Working a mixed polar and greasy site on a DUF1905 domain with an antibody Fv

The target here is a DUF1905 domain-containing protein from Paenibacillaceae, and the sequence shown may be only one domain of it. The site poses a chemical problem because it isn't one kind of surface. Strand residues sit beside loops that carry a histidine, an aspartate, a methionine, a proline and tyrosines, and a helix adds a pair of glutamates. A binder has to bury the greasy parts without leaving the polar and charged groups unsatisfied. Everything below, structures and binding changes alike, is a computer model's prediction; nobody measured it.

Target sequence: MKIYRYKAEILKHDSMDAAYVTFPYSVEEEFSTKGQVKVKAIFDNTVEYRGSLANMGIGYHCLGITKKIRELIGKQPGDEISVEIQADNEPRIVDIPSDLEIQLQSHELTEVFSRLSYTKRKEYVEAVTSAKKPETRNNRITKVINDLK

Starting binder, heavy then light variable domain: VH: DVQLQESGPSLVKPSQTLSLTCSVTGDSINLKAWSWIRKFPGNRLEYMGYVFLGGFTNYNPSLKSRISITRDTSKNQYYLDLNSVTTEDTATYYCANGGFDYWGQGTLVTVSA VL: DIVLTQSPATLSVTPGNSVSLSCRASQSVGEILHWYQQKSHESPRLLIKFAKTRESGIPSRFSGSGSGTDFTLSINSVETEDFGMYFCQQQISKRYTFGGGTKLEIK

Predicted starting complex, target first:
């Protein structure tokens, strides 16, 4: 997997305290897409961040730097930082507990569940796994089944 | 097919505000950045700035005290206001999208007493 | 500001010959360096983006190379419609800048 290392100035929009760094390469050429690219970044060799290269519609992509990340780095717009970026190709896997999986299979909903967004699949699984009592867990599994029918 | 067209006065007096409109057809301006560029006599190009989603702007620092770029998504137009012009602001003004693959035809604005 | 210095200022060429146009940046711009053509009474036309990627519809005789501070636009077998002004532009800093241009003219 290609790793991009470069120095960049932290930039902001004139009218808002929204900070970013420019990705100094063509995303279309490097990643074969014009859209967003999920990335893993390391700032100043120490602060890890998972975000997205976003096209601002001005011919290049940028990586937003949240206030939390700026505080961890200890830097402000106008400062230079070292940036390491690589594509974040890790699948967004949601481990389905066996009891939920059995119920999805028995109702022929496995494919329907697999087509849900990562966020929705995670919400359903967490609703099931966070239940402390067996009766509550079963009720939440039943709700997942009924929502998908 | 995206098309941009500049409109506004061709003559402005020194110390006045130069105001231009860019009308965009074939695409919505709502979610993209939209730019102004000018070309001086002698073929020097200068990037002036852009307006983006939420009214966010990014201006050439040399113009920051005098420039305003705004938009009206209901009319699919965006605007340039350049205050306190001098004869040095005489140029052909272009609007362009953020990727600079679509440009207007350009409009010559002369600043003269 | 990042200054882009284009050379030569004027390049005279007989159609059919090949030329190279130079753009040098005062500090690194990565690959965010674009090339434009502007013929008389026309708007600028994007030729090459990100130093080396031809824009859709641009003839294959145009090519770009370079990274960092030194960039080249090459035109193999110049055609009569290629005469005009050529500009480079960088977008890595907050203040985007253009080079001063190279005029390509018939010898």
């Amino acid at each position: 997997m290609k790793i991009y290392r470069y120095k960049a100035e932290i930039l902001k929009h004139d009218s808002m305290d929204a900070a970013y760094v420019t990705f100094p390469y063509s995303v279309e050429e490097e990643f074969s897409t014009k859209g967003q690219v999920k990335v893993k970044a390391i700032f100043d060799n120490t602060v890890e961040y998972r975000g997205s290269l976003a096209n601002m519609g001005i011919g290049y992509h940028c990586l937003g730097i949240t206030k939390k990340i700026r505080e961890l780095i200890g830097k402000q717009p106008g400062d230079e930082i070292s940036v390491e970026i690589q594509a974040d190709n890790e699948p967004r896997i949601v481990d389905i507990p066996s009891d939920l999986e059995i119920q999805l299979q028995s109702h022929e909903l496995t494919e329907v569940f697999s087509r849900l967004s990562y966020t929705k699949r995670k919400e359903y699984v967490e609703a099931v796994t966070s239940a402390k009592k067996p009766e509550t867990r079963n009720n939440r599994i039943t709700k997942v089944i009924n929502d998908l029918k | 097919d995206v098309q941009l067209q500049e409109s506004g006065p061709s003559l402005v007096k020194p110390s006045q505000t130069l105001s231009l409109t860019c009308s965009v057809t074939g695409d919505s301006i709502n979610l993209k950045a939209w730019s102004w560029i000018r070309k001086f006599p002698g073929n020097r190009l200068e990037y002036m700035g852009y307006v983006f989603l939420g009214g966010f702007t990014n201006y050439n620092p040399s113009l920051k005290s005098r420039i305003s770029i705004t938009r009206d998504t209901s009319k699919n137009q965006y605007y340039l206001d350049l205050n306190s012009v001098t004869t040095e602001d005489t140029a052909t003004y272009y609007c362009a999208n953020g990727g600079f693959d679509y440009w207007g035809q350009g409009t010559l604005v002369t600043v003269s007493a | 500001d990042i200054v882009l210095t284009q050379s030569p200022a004027t390049l005279s060429v007989t159609p059919g010959n090949s030329v190279s146009l130079s753009c040098r940046a005062s500090q690194s711009v990565g690959e965010i360096l674009h090339w434009y053509q502007q013929k008389s009474h026309e708007s600028p036309r994007l030729l090459i983006k990100f130093a080396k990627t031809r824009e859709s519809g641009i003839p294959s005789r145009f090519s770009g190379s370079g990274s960092g501070t030194d960039f080249t636009l090459s035109i193999n077998s110049v055609e009569t419609e290629d005469f005009g002004m050529y500009f480079c532009q960088q977008q890595i800093s907050k203040r985007y800048t253009f080079g001063g241009g190279t005029k390509l003219e018939i010898k």

Numbering runs sequentially along each chain, so it won't match the usual antibody schemes. In the starting model, heavy-chain CDR-H2 lay over the target's His13 to Met16 loop and reached Met56 and Ile58. The light chain covered Pro24, Tyr25 and Tyr60, with light-chain Thr53 hydrogen-bonded to target Glu29. Each variant below was built on the incumbent, meaning the best design so far.

The first variant was heavy-chain F52L, in CDR-H2. The old Phe52 packed against target Met56. Introduced into this binder, F52L was predicted to be an improvement for binding, and it became the incumbent. Leu52 was modelled against both His13 and Met56, while a backbone hydrogen bond from heavy-chain Thr57 to target Ser15 disappeared. The smaller, still nonpolar side chain probably settled better between those two neighbors.

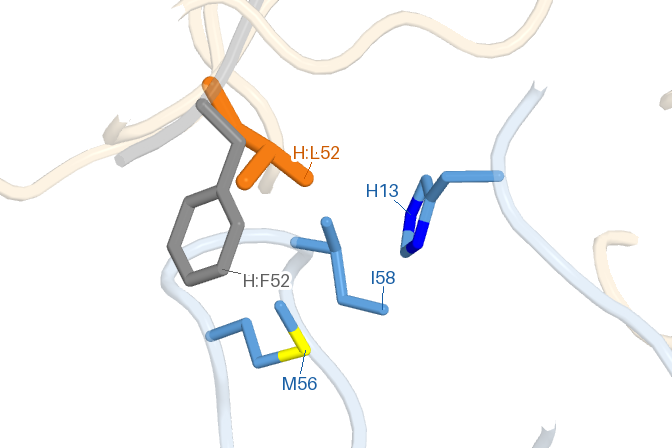
Heavy-chain F52L with target His13, Met56 and Ile58; the old side chain is gray, the new one orange and the target's residues blue. Dashes in these pictures mark polar contacts in a single prediction; the description keeps to bonds found in a majority of the models.

Next came light-chain Y96W, in CDR-L3. Tyr96 packed on target Tyr60 and hydrogen-bonded to it. Predicted effect on affinity, Y96W: none expected, so the incumbent stayed. Trp96 kept both interactions with Tyr60 and added packing on Ile58, but heavy-chain Leu52 lost its contact with His13. One aromatic had replaced another, and the gain and loss may have roughly cancelled.

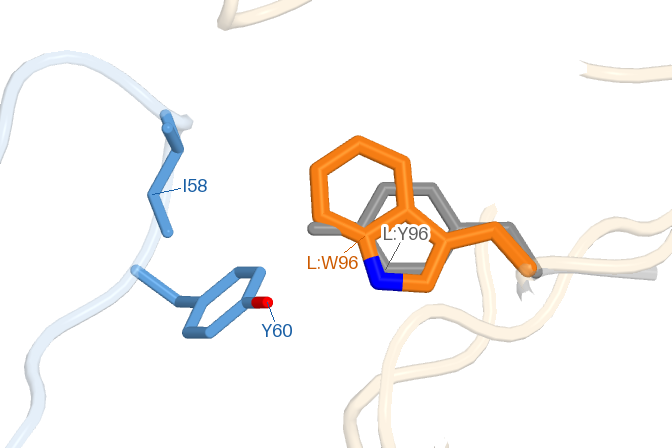
Light-chain Y96W, shown with target Ile58 and Tyr60.

Heavy-chain Y50Q changed a CDR-H2 residue that, in the incumbent, hydrogen-bonded to target His13 and packed on His13 and Ile58. Judged against the running best, Y50Q was predicted to confer diminished binding to the target, and it was dropped. Gln50 only grazed Ile58. Three polar contacts appeared elsewhere, including a salt bridge from light-chain Lys49 to target Glu28, but they evidently didn't compensate. The likely reason is that glutamine lacks the aromatic ring that had covered His13 and Ile58.

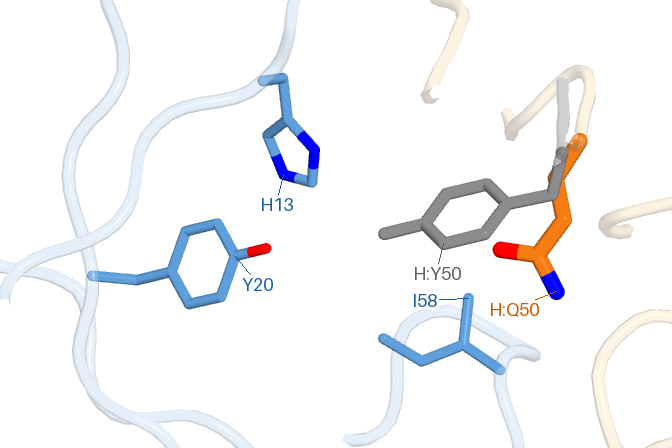
Heavy-chain Y50Q, shown with target His13, Tyr20 and Ile58.

Heavy-chain F56N sat further along CDR-H2, where Phe56 packed on target Ser15 and Met16. Introduced into this binder, F56N was predicted to be a setback for binding, and the incumbent was kept. Asn56 gained a hydrogen bond to Ser15 and still touched Met16. The small polar side chain probably gave up more greasy burial against the methionine than one hydrogen bond returned.

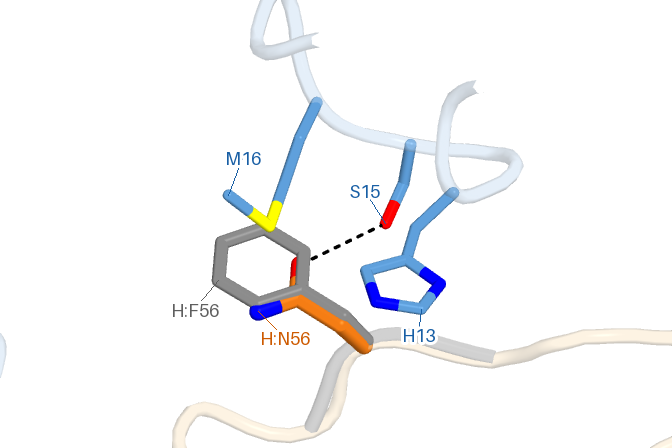
Heavy-chain F56N, with the old binder laid onto the new pose, and target His13, Ser15 and Met16.

Heavy-chain G98W was a replacement in CDR-H3. Gly98, with no side chain to offer, lay lightly against target Gly57, Ile58 and Gly59. Predicted effect on affinity, G98W: strongly detrimental, so it was not carried forward. The model couldn't settle on a reliable placement for Trp98, so its contacts can't be read. A plausible explanation is bulk: the largest side chain was put where the smallest residue had sat close to the target.

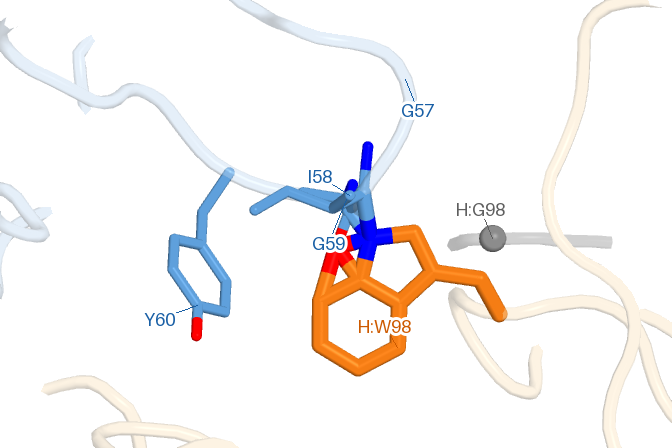
Heavy-chain G98W, shown with target Gly57, Ile58, Gly59 and Tyr60.

Light-chain I32V trimmed a CDR-L1 side chain that packed on target Pro24 and Tyr60. Judged against the running best, I32V was predicted to confer greatly diminished binding to the target, and the incumbent remained. Val32 kept Pro24 but lost Tyr60. New polar contacts, from light-chain Lys49 to Glu28 and from the light-chain Ile92 backbone to Thr22, didn't make up for it. Valine is one carbon shorter, which probably left it short of the tyrosine, though the drop looks large for so small a trim.

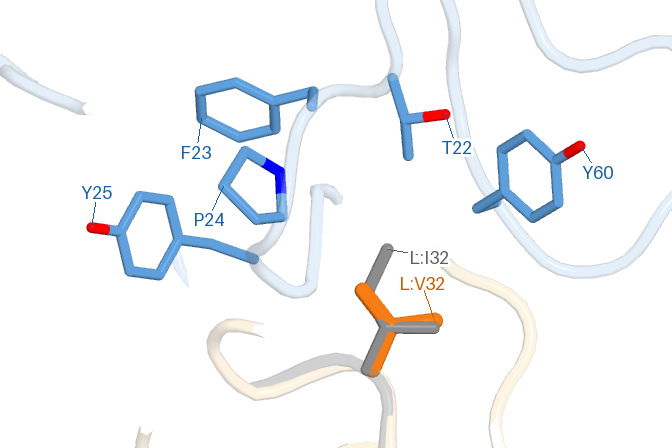
Light-chain I32V, shown with target Thr22, Phe23, Pro24, Tyr25 and Tyr60.

Light-chain I92N was made in CDR-L3, where Ile92 packed on target Thr22 and Pro24. Introduced into this binder, I92N was predicted to be a setback for binding, and it was dropped. Asn92 made only marginal contact with the same two residues, and heavy-chain Leu52 lost His13. A polar side chain that gains no hydrogen bond here probably pays to shed water and gets little back.

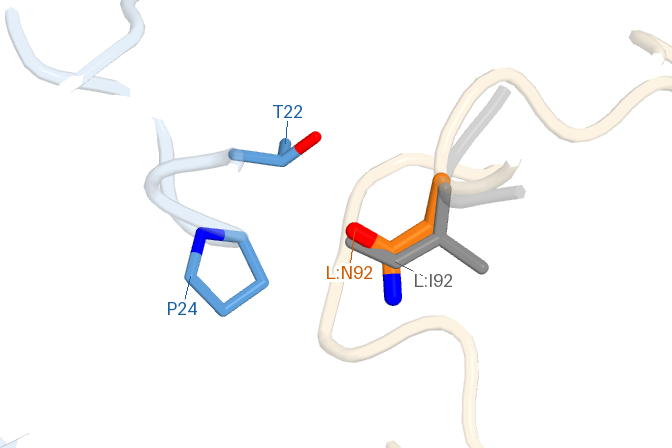
Light-chain I92N, shown with target Thr22 and Pro24.

Heavy-chain Y50I returned to the tyrosine that hydrogen-bonded to target His13 and packed on His13 and Ile58. Predicted effect on affinity, Y50I: detrimental, so the incumbent held. Ile50 just brushed Ile58. Heavy-chain Ala33 also lost Ile58, and heavy-chain Thr57 lost its backbone pairing with Asp14, despite a new contact from heavy-chain Leu53 to Met56 and the Lys49–Glu28 salt bridge. Isoleucine is greasy but can't hydrogen-bond through its side chain, and it is smaller than tyrosine; both probably counted.

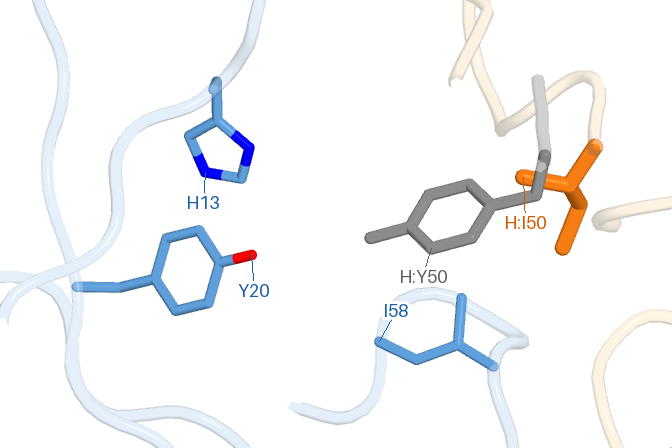
Heavy-chain Y50I, shown with target His13, Tyr20 and Ile58.

Heavy-chain Y50W kept an aromatic at that position in place of the tyrosine bonded to target His13 and packed on His13 and Ile58. Judged against the running best, Y50W was predicted to confer diminished binding to the target, and it was set aside. Trp50 still packed on Ile58 but had no contact with His13. Heavy-chain Leu52, Phe56 and Thr57 lost contacts with His13, Ser15 and Asp14 respectively. The bulkier ring probably disturbed the loop around it.

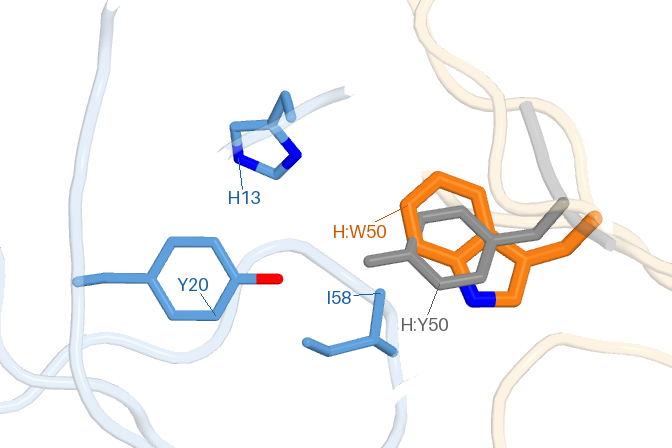
Heavy-chain Y50W, shown with target His13, Tyr20 and Ile58.

Light-chain I92F put a larger nonpolar side chain where Ile92 had packed on target Thr22 and Pro24. Introduced into this binder, I92F was predicted to be a large improvement for binding, and it became the new incumbent. Phe92 held Thr22 and Pro24 and reached Tyr6 and Ala8 on the strands. Light-chain Ile32 also gained a backbone-to-backbone hydrogen bond with Pro24. Greater burial of nonpolar surface is the likely contributor.

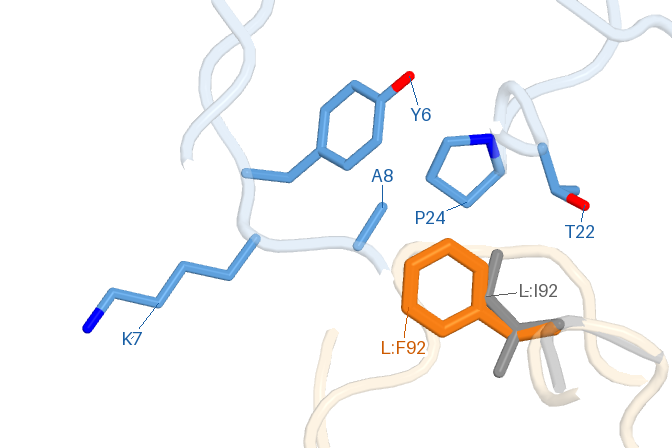
Light-chain I92F, with the old binder laid onto the new pose, and target Tyr6, Lys7, Ala8, Thr22 and Pro24.

Heavy-chain L53R/F100Y combined a CDR-H2 replacement with one in CDR-H3. Neither Leu53 nor Phe100 had a steady contact with the target. Predicted effect on affinity, L53R/F100Y: beneficial, and the pair was carried forward into the incumbent. Yet neither Arg53 nor Tyr100 showed a steady target contact either, so the contacts don't explain the gain. Nor can it be divided between the two, since neither was tried alone.

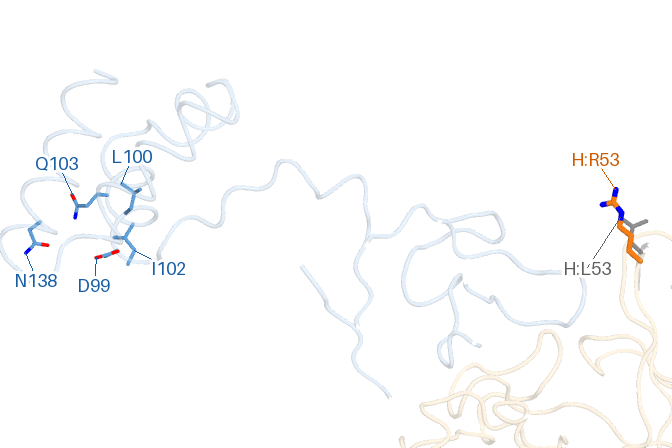
Heavy-chain L53R, shown with target Asp99, Leu100, Ile102, Gln103 and Asn138.

Heavy-chain Y50E/light-chain F92Y changed both chains. Tyr50 had its hydrogen bond to target His13 and its packing on His13 and Ile58; Phe92 now packed on Tyr6, Lys7, Ala8, Thr22 and Pro24. Judged against the running best, Y50E/F92Y was predicted to confer greatly diminished binding to the target, and it was dropped. Glu50 merely skimmed Ile58. Tyr92 kept Thr22 and Pro24, with a backbone hydrogen bond to Thr22, but lost the other three. Adding polarity at two packed positions probably hurt, but the pair can't say which replacement cost more.

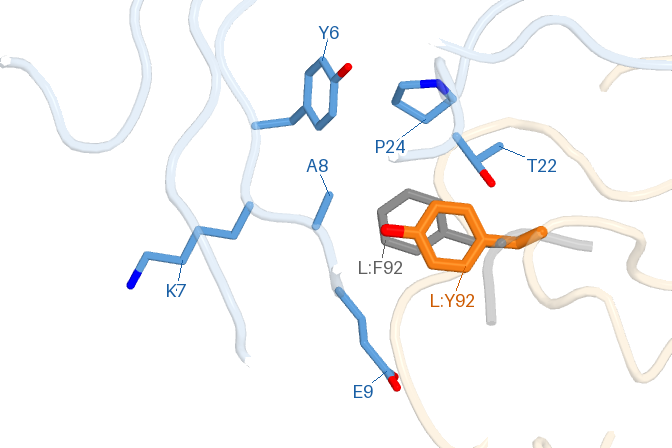
Light-chain F92Y, shown with target Tyr6, Lys7, Ala8, Glu9, Thr22 and Pro24.

Light-chain F92L tested that CDR-L3 position alone, starting from Phe92 and its packing on target Tyr6, Lys7, Ala8, Thr22 and Pro24. Introduced into this binder, F92L was predicted to be a neutral change for binding, so the incumbent stayed. Leu92 packed only on Thr22 and Pro24. The shorter contact list doesn't explain the tie; perhaps a flexible, nonpolar leucine suffices here, and the aromatic ring isn't essential.

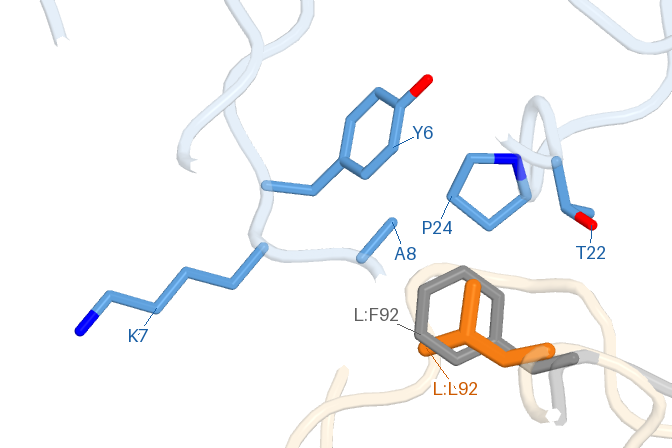
Light-chain F92L, shown with target Tyr6, Lys7, Ala8, Thr22 and Pro24.

Light-chain I32V was tried again, now on the improved background. Ile32 packed on target Pro24 and Tyr60 and paired backbone-to-backbone with Pro24. Predicted effect on affinity, I32V: detrimental, and the incumbent was retained. Val32 kept its packing on Pro24 but lost Tyr60 and the backbone pairing. As before, the missing carbon probably cost the reach to the tyrosine.

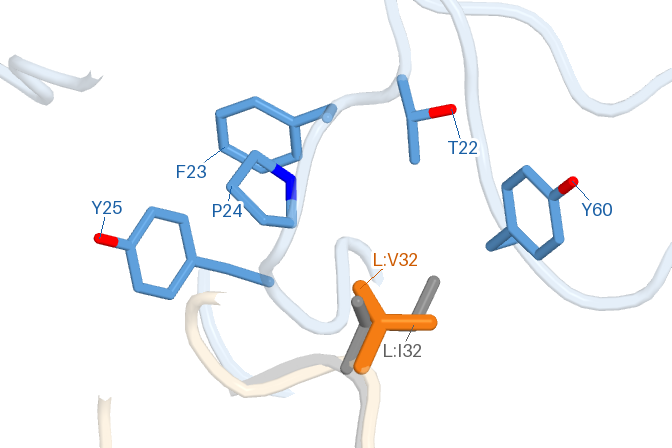
Light-chain I32V on the later incumbent, shown with target Thr22, Phe23, Pro24, Tyr25 and Tyr60.

Heavy-chain Y50M/light-chain Y96W joined two positions seen before. Tyr50 bonded to and packed on target His13 and also packed on Ile58; Tyr96 bonded to and packed on Tyr60. Judged against the running best, Y50M/Y96W was predicted to confer greatly diminished binding to the target, and it was not kept. Met50 packed on Ile58 alone, while Trp96 preserved both Tyr60 interactions. Heavy-chain Ala33 and Leu52 lost contacts too. Losing the tyrosine's hold on His13 is the likelier culprit, since Y96W alone had been neutral on an earlier incumbent, but the pair doesn't prove it.

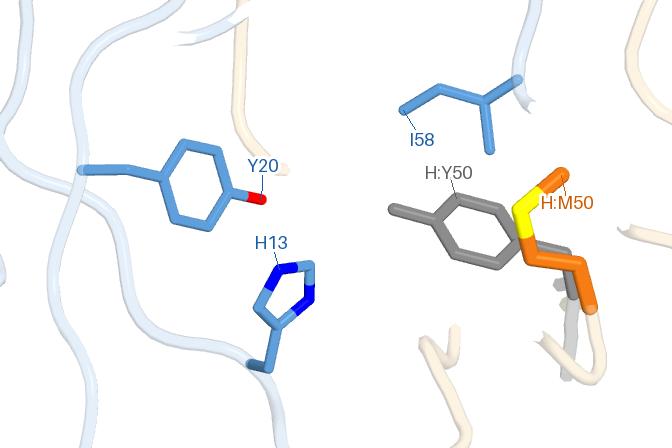
Heavy-chain Y50M, shown with target His13, Tyr20 and Ile58.

The overall best was therefore the incumbent carrying heavy-chain F52L, L53R and F100Y with light-chain I92F, predicted to bind far better than the start.

Final binder, heavy then light variable domain: VH: DVQLQESGPSLVKPSQTLSLTCSVTGDSINLKAWSWIRKFPGNRLEYMGYVLRGGFTNYNPSLKSRISITRDTSKNQYYLDLNSVTTEDTATYYCANGGYDYWGQGTLVTVSA VL: DIVLTQSPATLSVTPGNSVSLSCRASQSVGEILHWYQQKSHESPRLLIKFAKTRESGIPSRFSGSGSGTDFTLSINSVETEDFGMYFCQQQFSKRYTFGGGTKLEIK

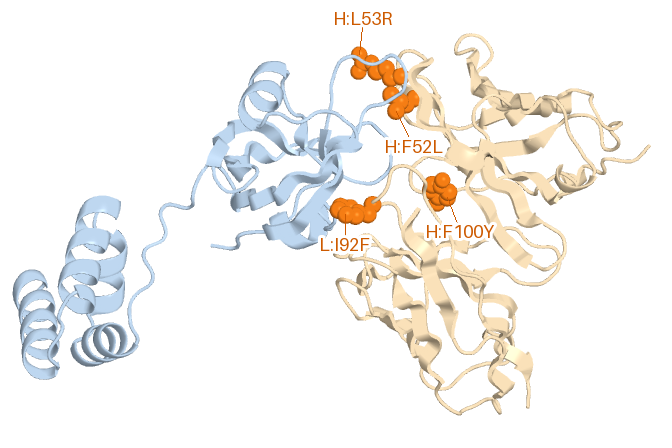
The whole final complex, with the target pale blue, the binder pale orange and the side chains that differ from the start as orange spheres.

So what does this target want from a binder? The predictions favor tyrosine at heavy-chain 50, where it both bonds to and packs on His13: Gln, Ile and Trp each fell short alone, and Glu and Met did so in pairs. They favor a large nonpolar side chain at light-chain 92, against Thr22 and Pro24. Phe and Leu scored alike there, Asn was worse than Ile, and Tyr was seen only in a losing pair. Light-chain 32 wants the full length of isoleucine to reach Tyr60, as valine lost ground on both backgrounds. Heavy-chain 52 did better with leucine than phenylalanine, and heavy-chain 56 favored greasy Phe over Asn beside Met16. At light-chain 96, Tyr and Trp looked interchangeable when tested alone.

Avoid bulk at heavy-chain Gly98, at least on the scale of tryptophan, and avoid trading packed surface for a stray polar contact: new hydrogen bonds or salt bridges elsewhere repeatedly failed to offset such losses. Keep L53R/F100Y as a pair until each half is tested separately. Light-chain Phe50, Thr53 and Gln91 also touch the target in the final model, but no replacement tested them, so their importance remains open.